Client: My target is a nucleotidyltransferase family protein from Leptolinea sp.

Target sequence: MCMNNRLPMLINKIEGSKTELIDRFHIKQLSLFGSYIRGTETPESDLDILVSFSILPSLFEFVDLQLFLTDLLGVKVDLVILDDLKPFLSHNILHEKINIL

Starting minibinder: MLSEEEIAERFARNSGRLIKNLVRFLRALGVSEDLEEEFAERLIPLFEAYESGEISKEEALRRMKEIFAFFEEYYEKRQ

Predicted complex (target, then binder):
Amino acid sequence: MCMNNRLPMLINKIEGSKTELIDRFHIKQLSLFGSYIRGTETPESDLDILVSFSILPSLFEFVDLQLFLTDLLGVKVDLVILDDLKPFLSHNILHEKINIL
Amino acid sequence: MLSEEEIAERFARNSGRLIKNLVRFLRALGVSEDLEEEFAERLIPLFEAYESGEISKEEALRRMKEIFAFFEEYYEKRQ
């Protein structure tokens, strides 16, 4: 089993789409966390993505974003909403997340 | 890039995951647990009917858009 280089590749793909994420989807912040960051992911694991928005999406637009990221990254994604007004610090997320946007 | 029809088809094929993520999204926006449950209760049978062939792709999209519009009005009024 190859354990190397999946995370840097995923980060590069997100960075390569930064303009579209901001302009089309109104992403304000985007961070990776969870098993992919800890290196404990399995083939069935979702990539955990923490997001916030400058403009709140419709439900259809939220699904569109989830599918866009799935297609871009080639893995299943799990979107979690960040509360910008009251950022909550948790031991697991803050100690282990990687900020991209 | 994806048409609404393509989004709906992909949603239907991954419905359990995507419904869970949409429920979490609604919760973050302050939608009550009762409304979150009703959202899921409307979507699950819709996608089961689509996957079984009881309804067409076009009908599934139409119903999905109606459900989404209903719940979007709710959280837009709470803004």
């Amino acid at each position: 089993m190859c354990m190397n280089n999946r995370l840097p590749m995923l980060i590069n793909k997100i960075e390569g789409s930064k303009t579209e994420l901001i302009d089309r989807f109104h992403i304000k912040q985007l961070s990776l966390f969870g098993s992919y960051i800890r290196g404990t992911e399995t083939p069935e694991s979702d990539l955990d993505i923490l997001v916030s928005f400058s403009i709140l999406p419709s439900l259809f637009e939220f699904v569109d974003l989830q599918l866009f990221l799935t297609d871009l990254l080639g893995v299943k994604v799990d979107l979690v909403i960040l509360d910008d007004l009251k950022p909550f610090l948790s031991h697991n997320i803050l100690h282990e997340k990687i900020n991209i946007l | 890039m994806l048409s609404e029809e393509e989004i709906a088809e992909r949603f239907a094929r991954n419905s359990g995951r995507l419904i869970k993520n949409l429920v979490r999204f609604l919760r973050a926006l302050g939608v009550s647990e009762d409304l979150e449950e009703e959202f899921a209760e409307r979507l699950i049978p819709l996608f089961e009917a689509y996957e079984s062939g009881e309804i067409s792709k076009e009908e599934a999209l139409r119903r999905m858009k109606e459900i989404f519009a209903f719940f979007e009005e709710y959280y837009e009024k709470r803004q």

Consultant: The structures, and whether binding rises or falls, are computed predictions that no measurement has confirmed.

Client: Is F25L in the binder something I'd regret ordering, binding-wise?

Consultant: Probably; predicted binding gets worse. F25, in the binder's first helix, rests against target P57, L59, F62 and I81. Leucine keeps three of these but loses P57, which suggests this hydrophobic patch needs the ring's reach.

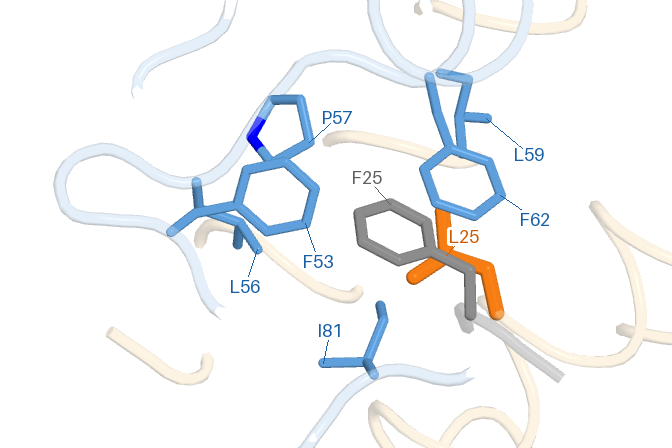
F25L near target P57, L59, F62 and I81, with the old side chain gray, the new one orange and target residues blue. The close-ups each come from a single predicted structure, whose polar contacts are dashed; only those that persist from model to model count as bonds in the text.

Client: What's your best estimate: does N21W strengthen, weaken or preserve binding?

Consultant: Weakens it greatly, by this estimate. N21, also in the first helix, hydrogen-bonds to target Q66. Tryptophan still touches Q66 but bonds to target D78 instead, while binder L18 loses target Q66 and binder L22 loses target F62. The bulky ring probably disturbs its neighbours' packing.

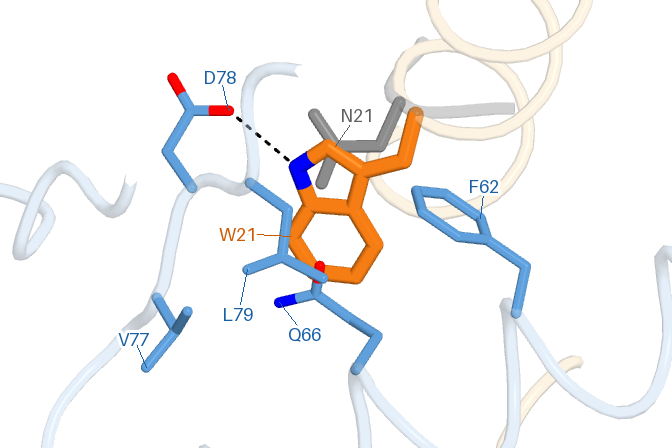
N21W near target F62, Q66 and D78.

Client: Give me a call on F25Y with E72K: keep, cut or indifferent?

Consultant: Cut; predicted binding is far worse, and no reliable bound structure emerges. Tyrosine brings a hydroxyl to F25's hydrophobic patch. Lysine reverses the charge of E72, in the third helix, which touched target S58 and L59 and hydrogen-bonded to the L59 backbone. Either could be responsible.

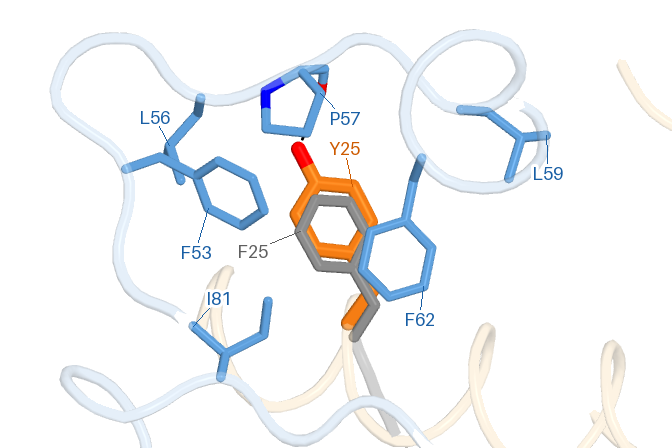
F25Y near target P57, L59, F62 and I81.

Client: Is N21S an upgrade over the best design so far?

Consultant: Yes, it's a predicted upgrade, so S21 carries forward. Serine keeps the hydrogen bond to target Q66 without asparagine's packing against it. Taken with the tryptophan result, that suggests a small polar side chain suits this spot.

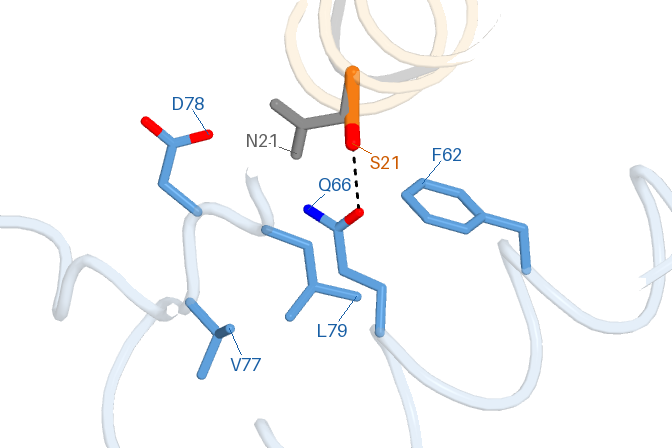
N21S near target F62, Q66 and D78.

Client: Would I regret ordering L18H with L26Y?

Consultant: Probably; binding is predicted to fall sharply. Both leucines are in the first helix, L18 against target Q66 and L26 against target L59. Each becomes a more polar ring, but the mutant's placement is uncertain, and I can't divide the blame.

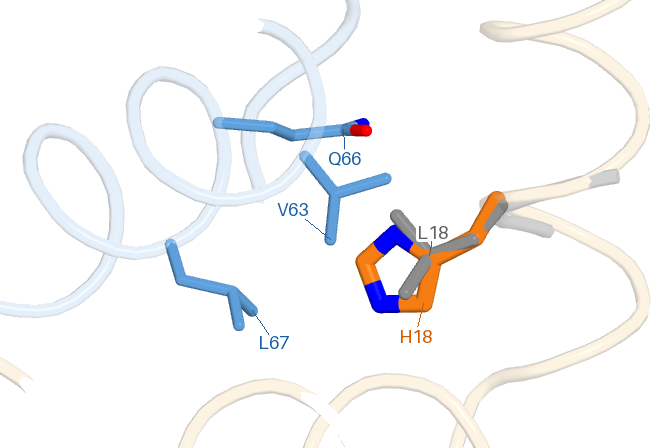
L18H near target V63, Q66 and L67.

Client: Does I7V with K77Y strengthen, weaken or preserve binding?

Consultant: Preserves it, by this estimate, so neither is adopted. I7, early in the first helix, touches target F60, V63, D64 and L67; the shorter valine keeps only F60 and V63, which may be the contacts that matter. Binder position 77, in the third helix, has no lasting target contact either way.

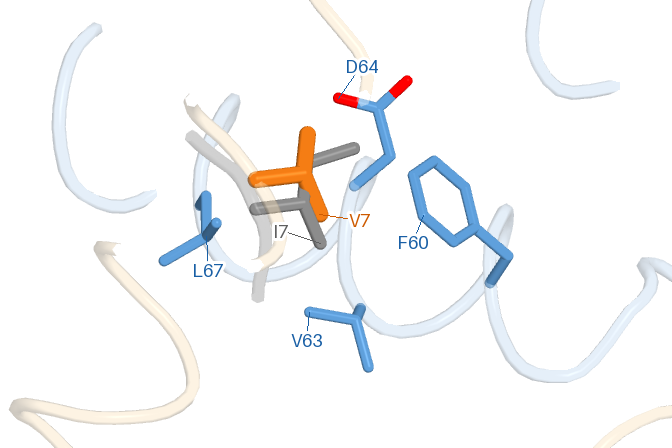
I7V near target F60, V63, D64 and L67.

Client: Keep, cut or indifferent on L26Y alone?

Consultant: Cut; modelled binding is much worse, with no dependable placement on the target. Leucine's contact with target L59 probably leaves little room for an aromatic ring. This mutation is enough to explain the earlier pair's decline, leaving L18H's effect unknown.

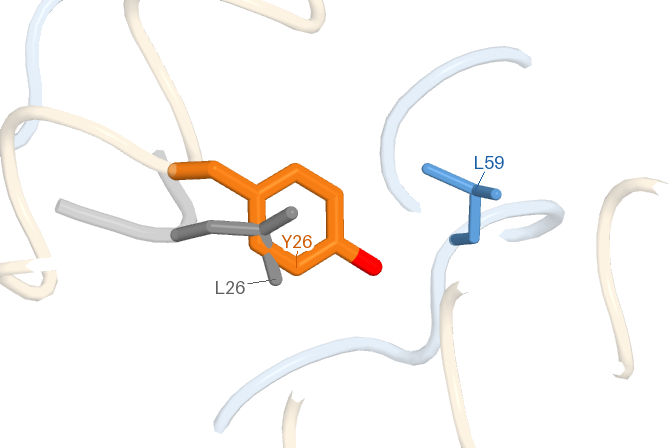
L26Y beside target L59.

Client: Is R10L with L29Q an upgrade?

Consultant: No, it's a large predicted downgrade, without a trustworthy bound structure. R10, in the first helix, lay against target L67 and formed a salt bridge with target D71, which leucine cannot do. At that helix's far end, glutamine makes L29's hydrophobic contact with target L56 polar. Either change might hurt.

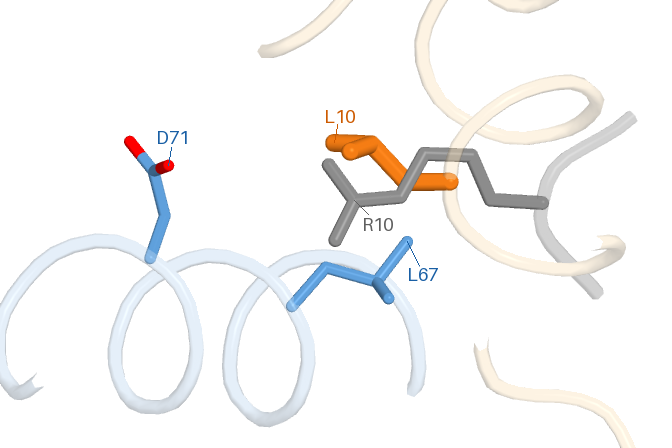
R10L near target L67 and D71.

Client: Would I regret L2Y with E72I?

Consultant: Probably; expected binding drops steeply, and the mutant has no clear docking position. L2, in the binder's opening loop, touched target L67, and tyrosine is bulkier. Isoleucine's side chain cannot replace E72's hydrogen bond to the target L59 backbone. That's a plausible cause, but the pair doesn't isolate it.

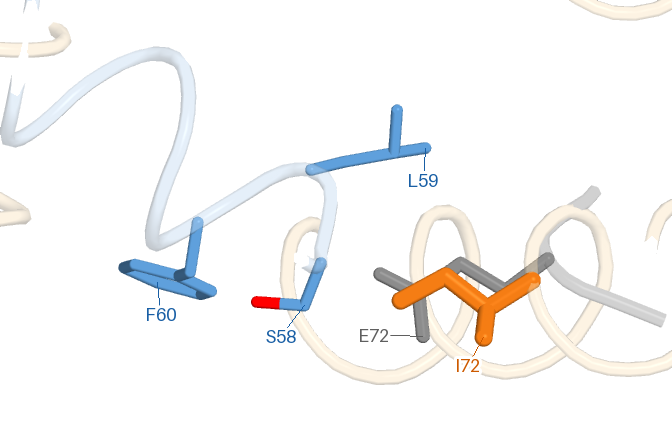
E72I, laid onto the earlier design's pose, near target S58, L59 and F60.

Client: What's your estimate for F25V with G30A?

Consultant: Binding weakens greatly, by this estimate, and the bound arrangement is uncertain. Valine probably fills even less of the patch around target P57, F62 and I81 than leucine did. Binder G30 had no regular target contact, but alanine could strain its loop, so it may contribute.

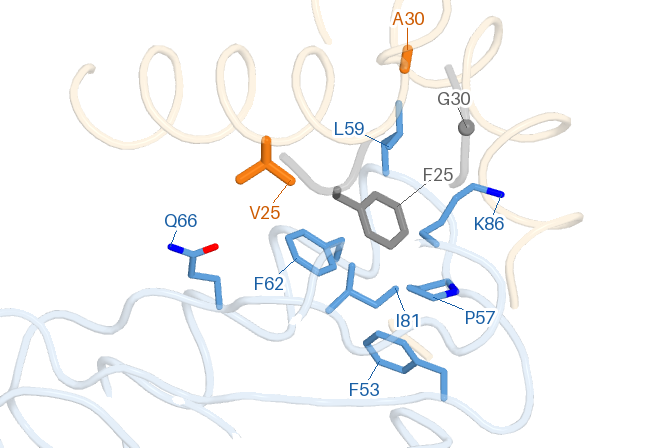
F25V and G30A, laid onto the earlier design's pose, near target P57, L59, F62 and I81.

Client: Give me a call on L22M with R78A.

Consultant: Indifferent; predicted binding is flat, so neither carries forward. In the first helix, flexible, hydrophobic methionine keeps leucine's contacts with target L59, F62 and V63. Binder position 78, in the third helix, makes no sustained target contact before or after. Binder R17 no longer sits near the like charge of target K76, without evident benefit.

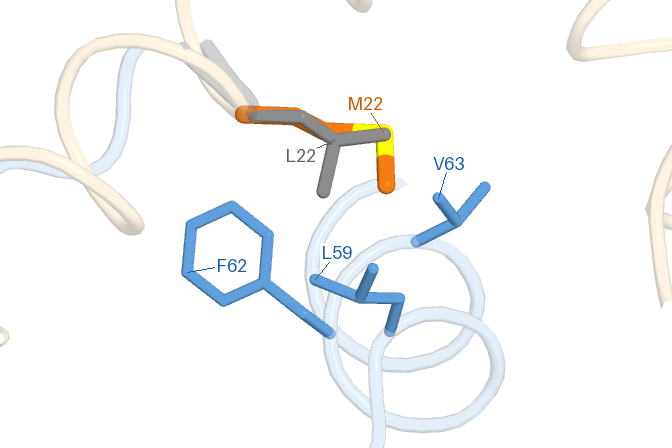
L22M near target L59, F62 and V63.

Client: Is L2V an upgrade over the best design so far?

Consultant: No, it's a predicted downgrade. Valine loses leucine's contact with target L67 and only grazes target R24 and D64. Binder M1 also loses target R24 and binder I7 loses target L67, although binder A28 gains target D84. The shorter side chain seems to loosen this end of the interface.

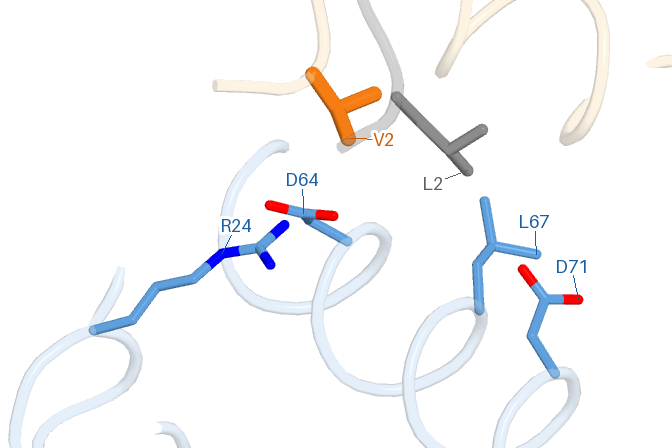
L2V near target R24, D64 and L67.

Client: Is E72D with R78L something I'd regret ordering?

Consultant: No, predicted binding improves, and both join S21 in the best design so far. Aspartate keeps the contact with target S58 and the hydrogen bond to the target L59 backbone, though both it and binder L22 stop packing against L59. Binder position 78 still has no steady partner. A shorter acid might hold that bond with less flexibility, but the contacts don't establish which mutation helps.

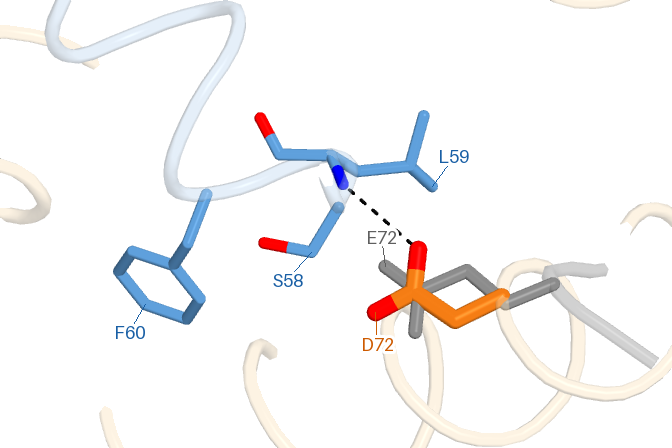
E72D near target S58, L59 and F60.

Client: Does F11W strengthen, weaken or preserve binding?

Consultant: Weakens it greatly, by this estimate. Both rings touch target V63 from the first helix. With tryptophan, binder D72 gains packing on target L59, but binder R17 loses its salt bridge to target D46. The larger ring may shift the helix enough to break that pairing.

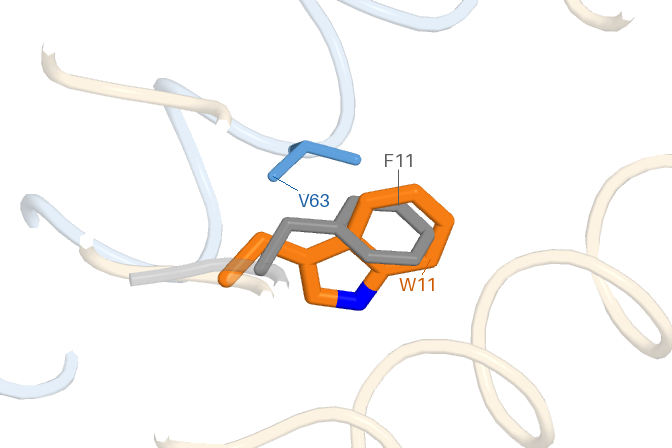
F11W beside target V63.

Client: Keep, cut or indifferent on L22M by itself?

Consultant: Indifferent; modelled binding is about the same, so leucine stays. Methionine keeps target F62 and V63 and regains target L59, while binder F68 picks up target V63. Either hydrophobic side chain appears adequate; extra contacts needn't bring a gain.

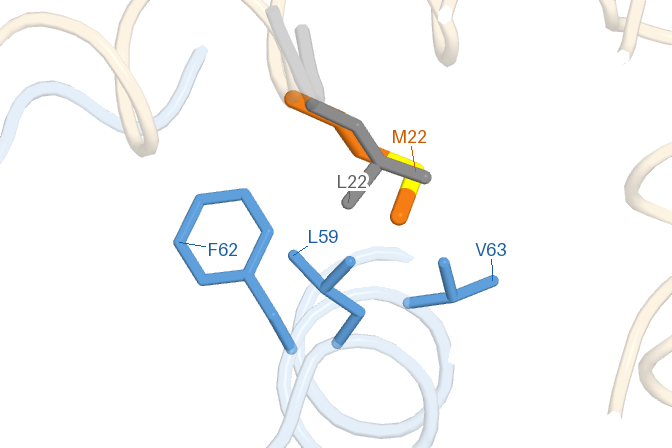
L22M beside target L59, F62 and V63.

Client: Is N14E with L26Y an upgrade?

Consultant: No, it's a steep predicted downgrade. Binder N14, in the first helix, had no steady contact, and glutamate only brushes target K76. Y26 does touch target L59, as leucine did, and binder F71 and D72 now reach it too. But binder Y75 loses L59 and its hydrogen bond to the target P57 backbone, and binder L22 loses target V63. Given its earlier result alone, L26Y is the likelier cause.

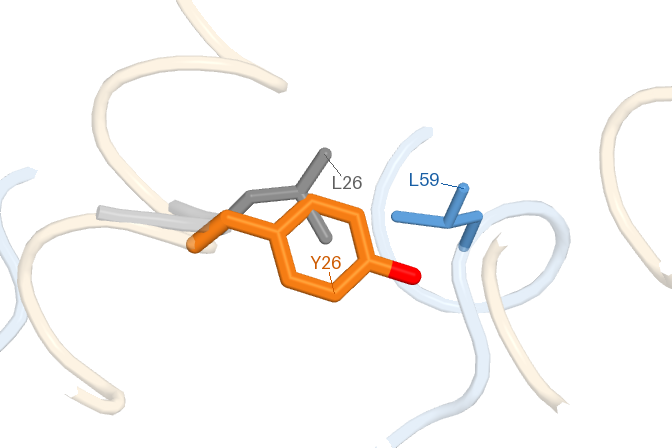
L26Y next to target L59.

Client: Would I regret ordering L26F?

Consultant: Probably; predicted binding is far worse, with no convincing bound structure. Phenylalanine lacks tyrosine's hydroxyl yet also fares badly in place of leucine. That points to the ring's size or shape as the problem beside target L59.

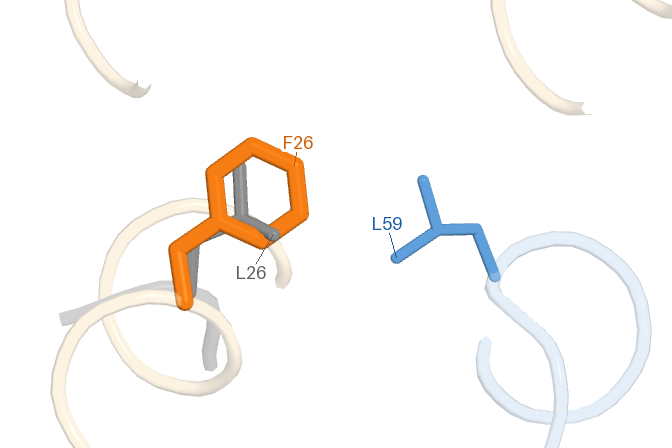
L26F beside target L59.

Client: What's your estimate for L26Y with Y74E?

Consultant: Binding weakens greatly, by this estimate. Y26 keeps the contact with target L59, and binder position 74, in the third helix, has no lasting contact either way. Gains elsewhere include a hydrogen bond from binder R24 to the target L79 backbone. However, binder Y75 loses target L56, L59 and its bond to the P57 backbone. This repeated loss suggests that a ring at 26 displaces Y75, though Y74E could contribute.

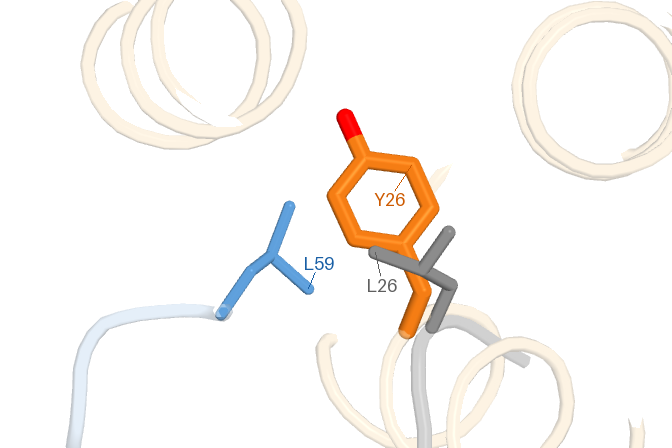
L26Y alongside target L59.

Client: Give me a call on M64L.

Consultant: Indifferent; predicted binding is flat, so methionine stays. Either side chain meets target F60 from the third helix, and both suit an aromatic surface. Binder F11 loses target V63 without apparent cost.

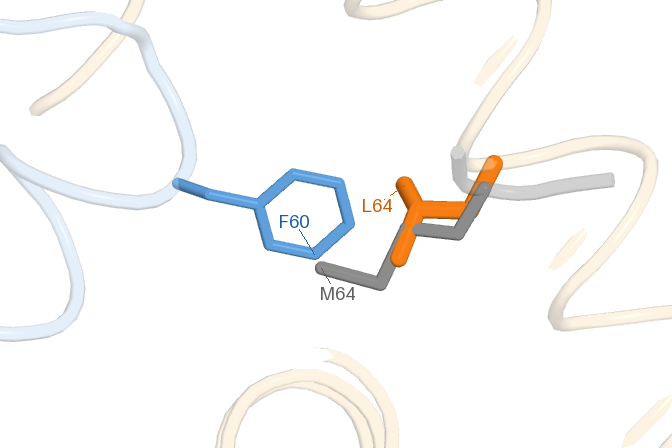
M64L beside target F60.

Client: Which design comes out best overall?

Consultant: The one carrying N21S, E72D and R78L. It is predicted to bind far better than the start, and its interface is modelled with confidence.

Final sequence: MLSEEEIAERFARNSGRLIKSLVRFLRALGVSEDLEEEFAERLIPLFEAYESGEISKEEALRRMKEIFAFFDEYYEKLQ

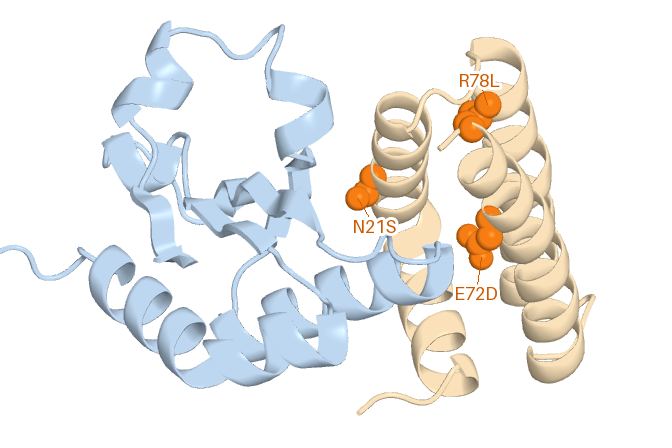
The whole final complex, with the target pale blue, the binder pale orange and side chains that differ from the start as orange spheres.

Client: So what does this target want from a binder?

Consultant: The predictions favor closely fitted hydrophobic side chains over target L56, L59, F60, F62, V63, L67 and I81. On the binder, that means phenylalanine at 11 and 25 and leucine at 2 and 26. Leucine or methionine serves at 22 and 64, and 7 appears to tolerate valine.

Around that core, they favor a small hydrogen-bonding residue at binder 21 for target Q66. The best design also has an acid at 72 and tyrosine at 75 bonding to the target's L59 and P57 backbone, though aspartate's advantage appeared only alongside R78L. Binder R10, R17 and R24 pair with target D71, D46 and D78, but none was changed alone.

The predictions argue against tryptophan at binder 11 or 21, aromatic rings at 26, and smaller side chains at 2 or 25. Replacing the acid at 72 with lysine or isoleucine also looks risky, although that evidence comes only from double mutants.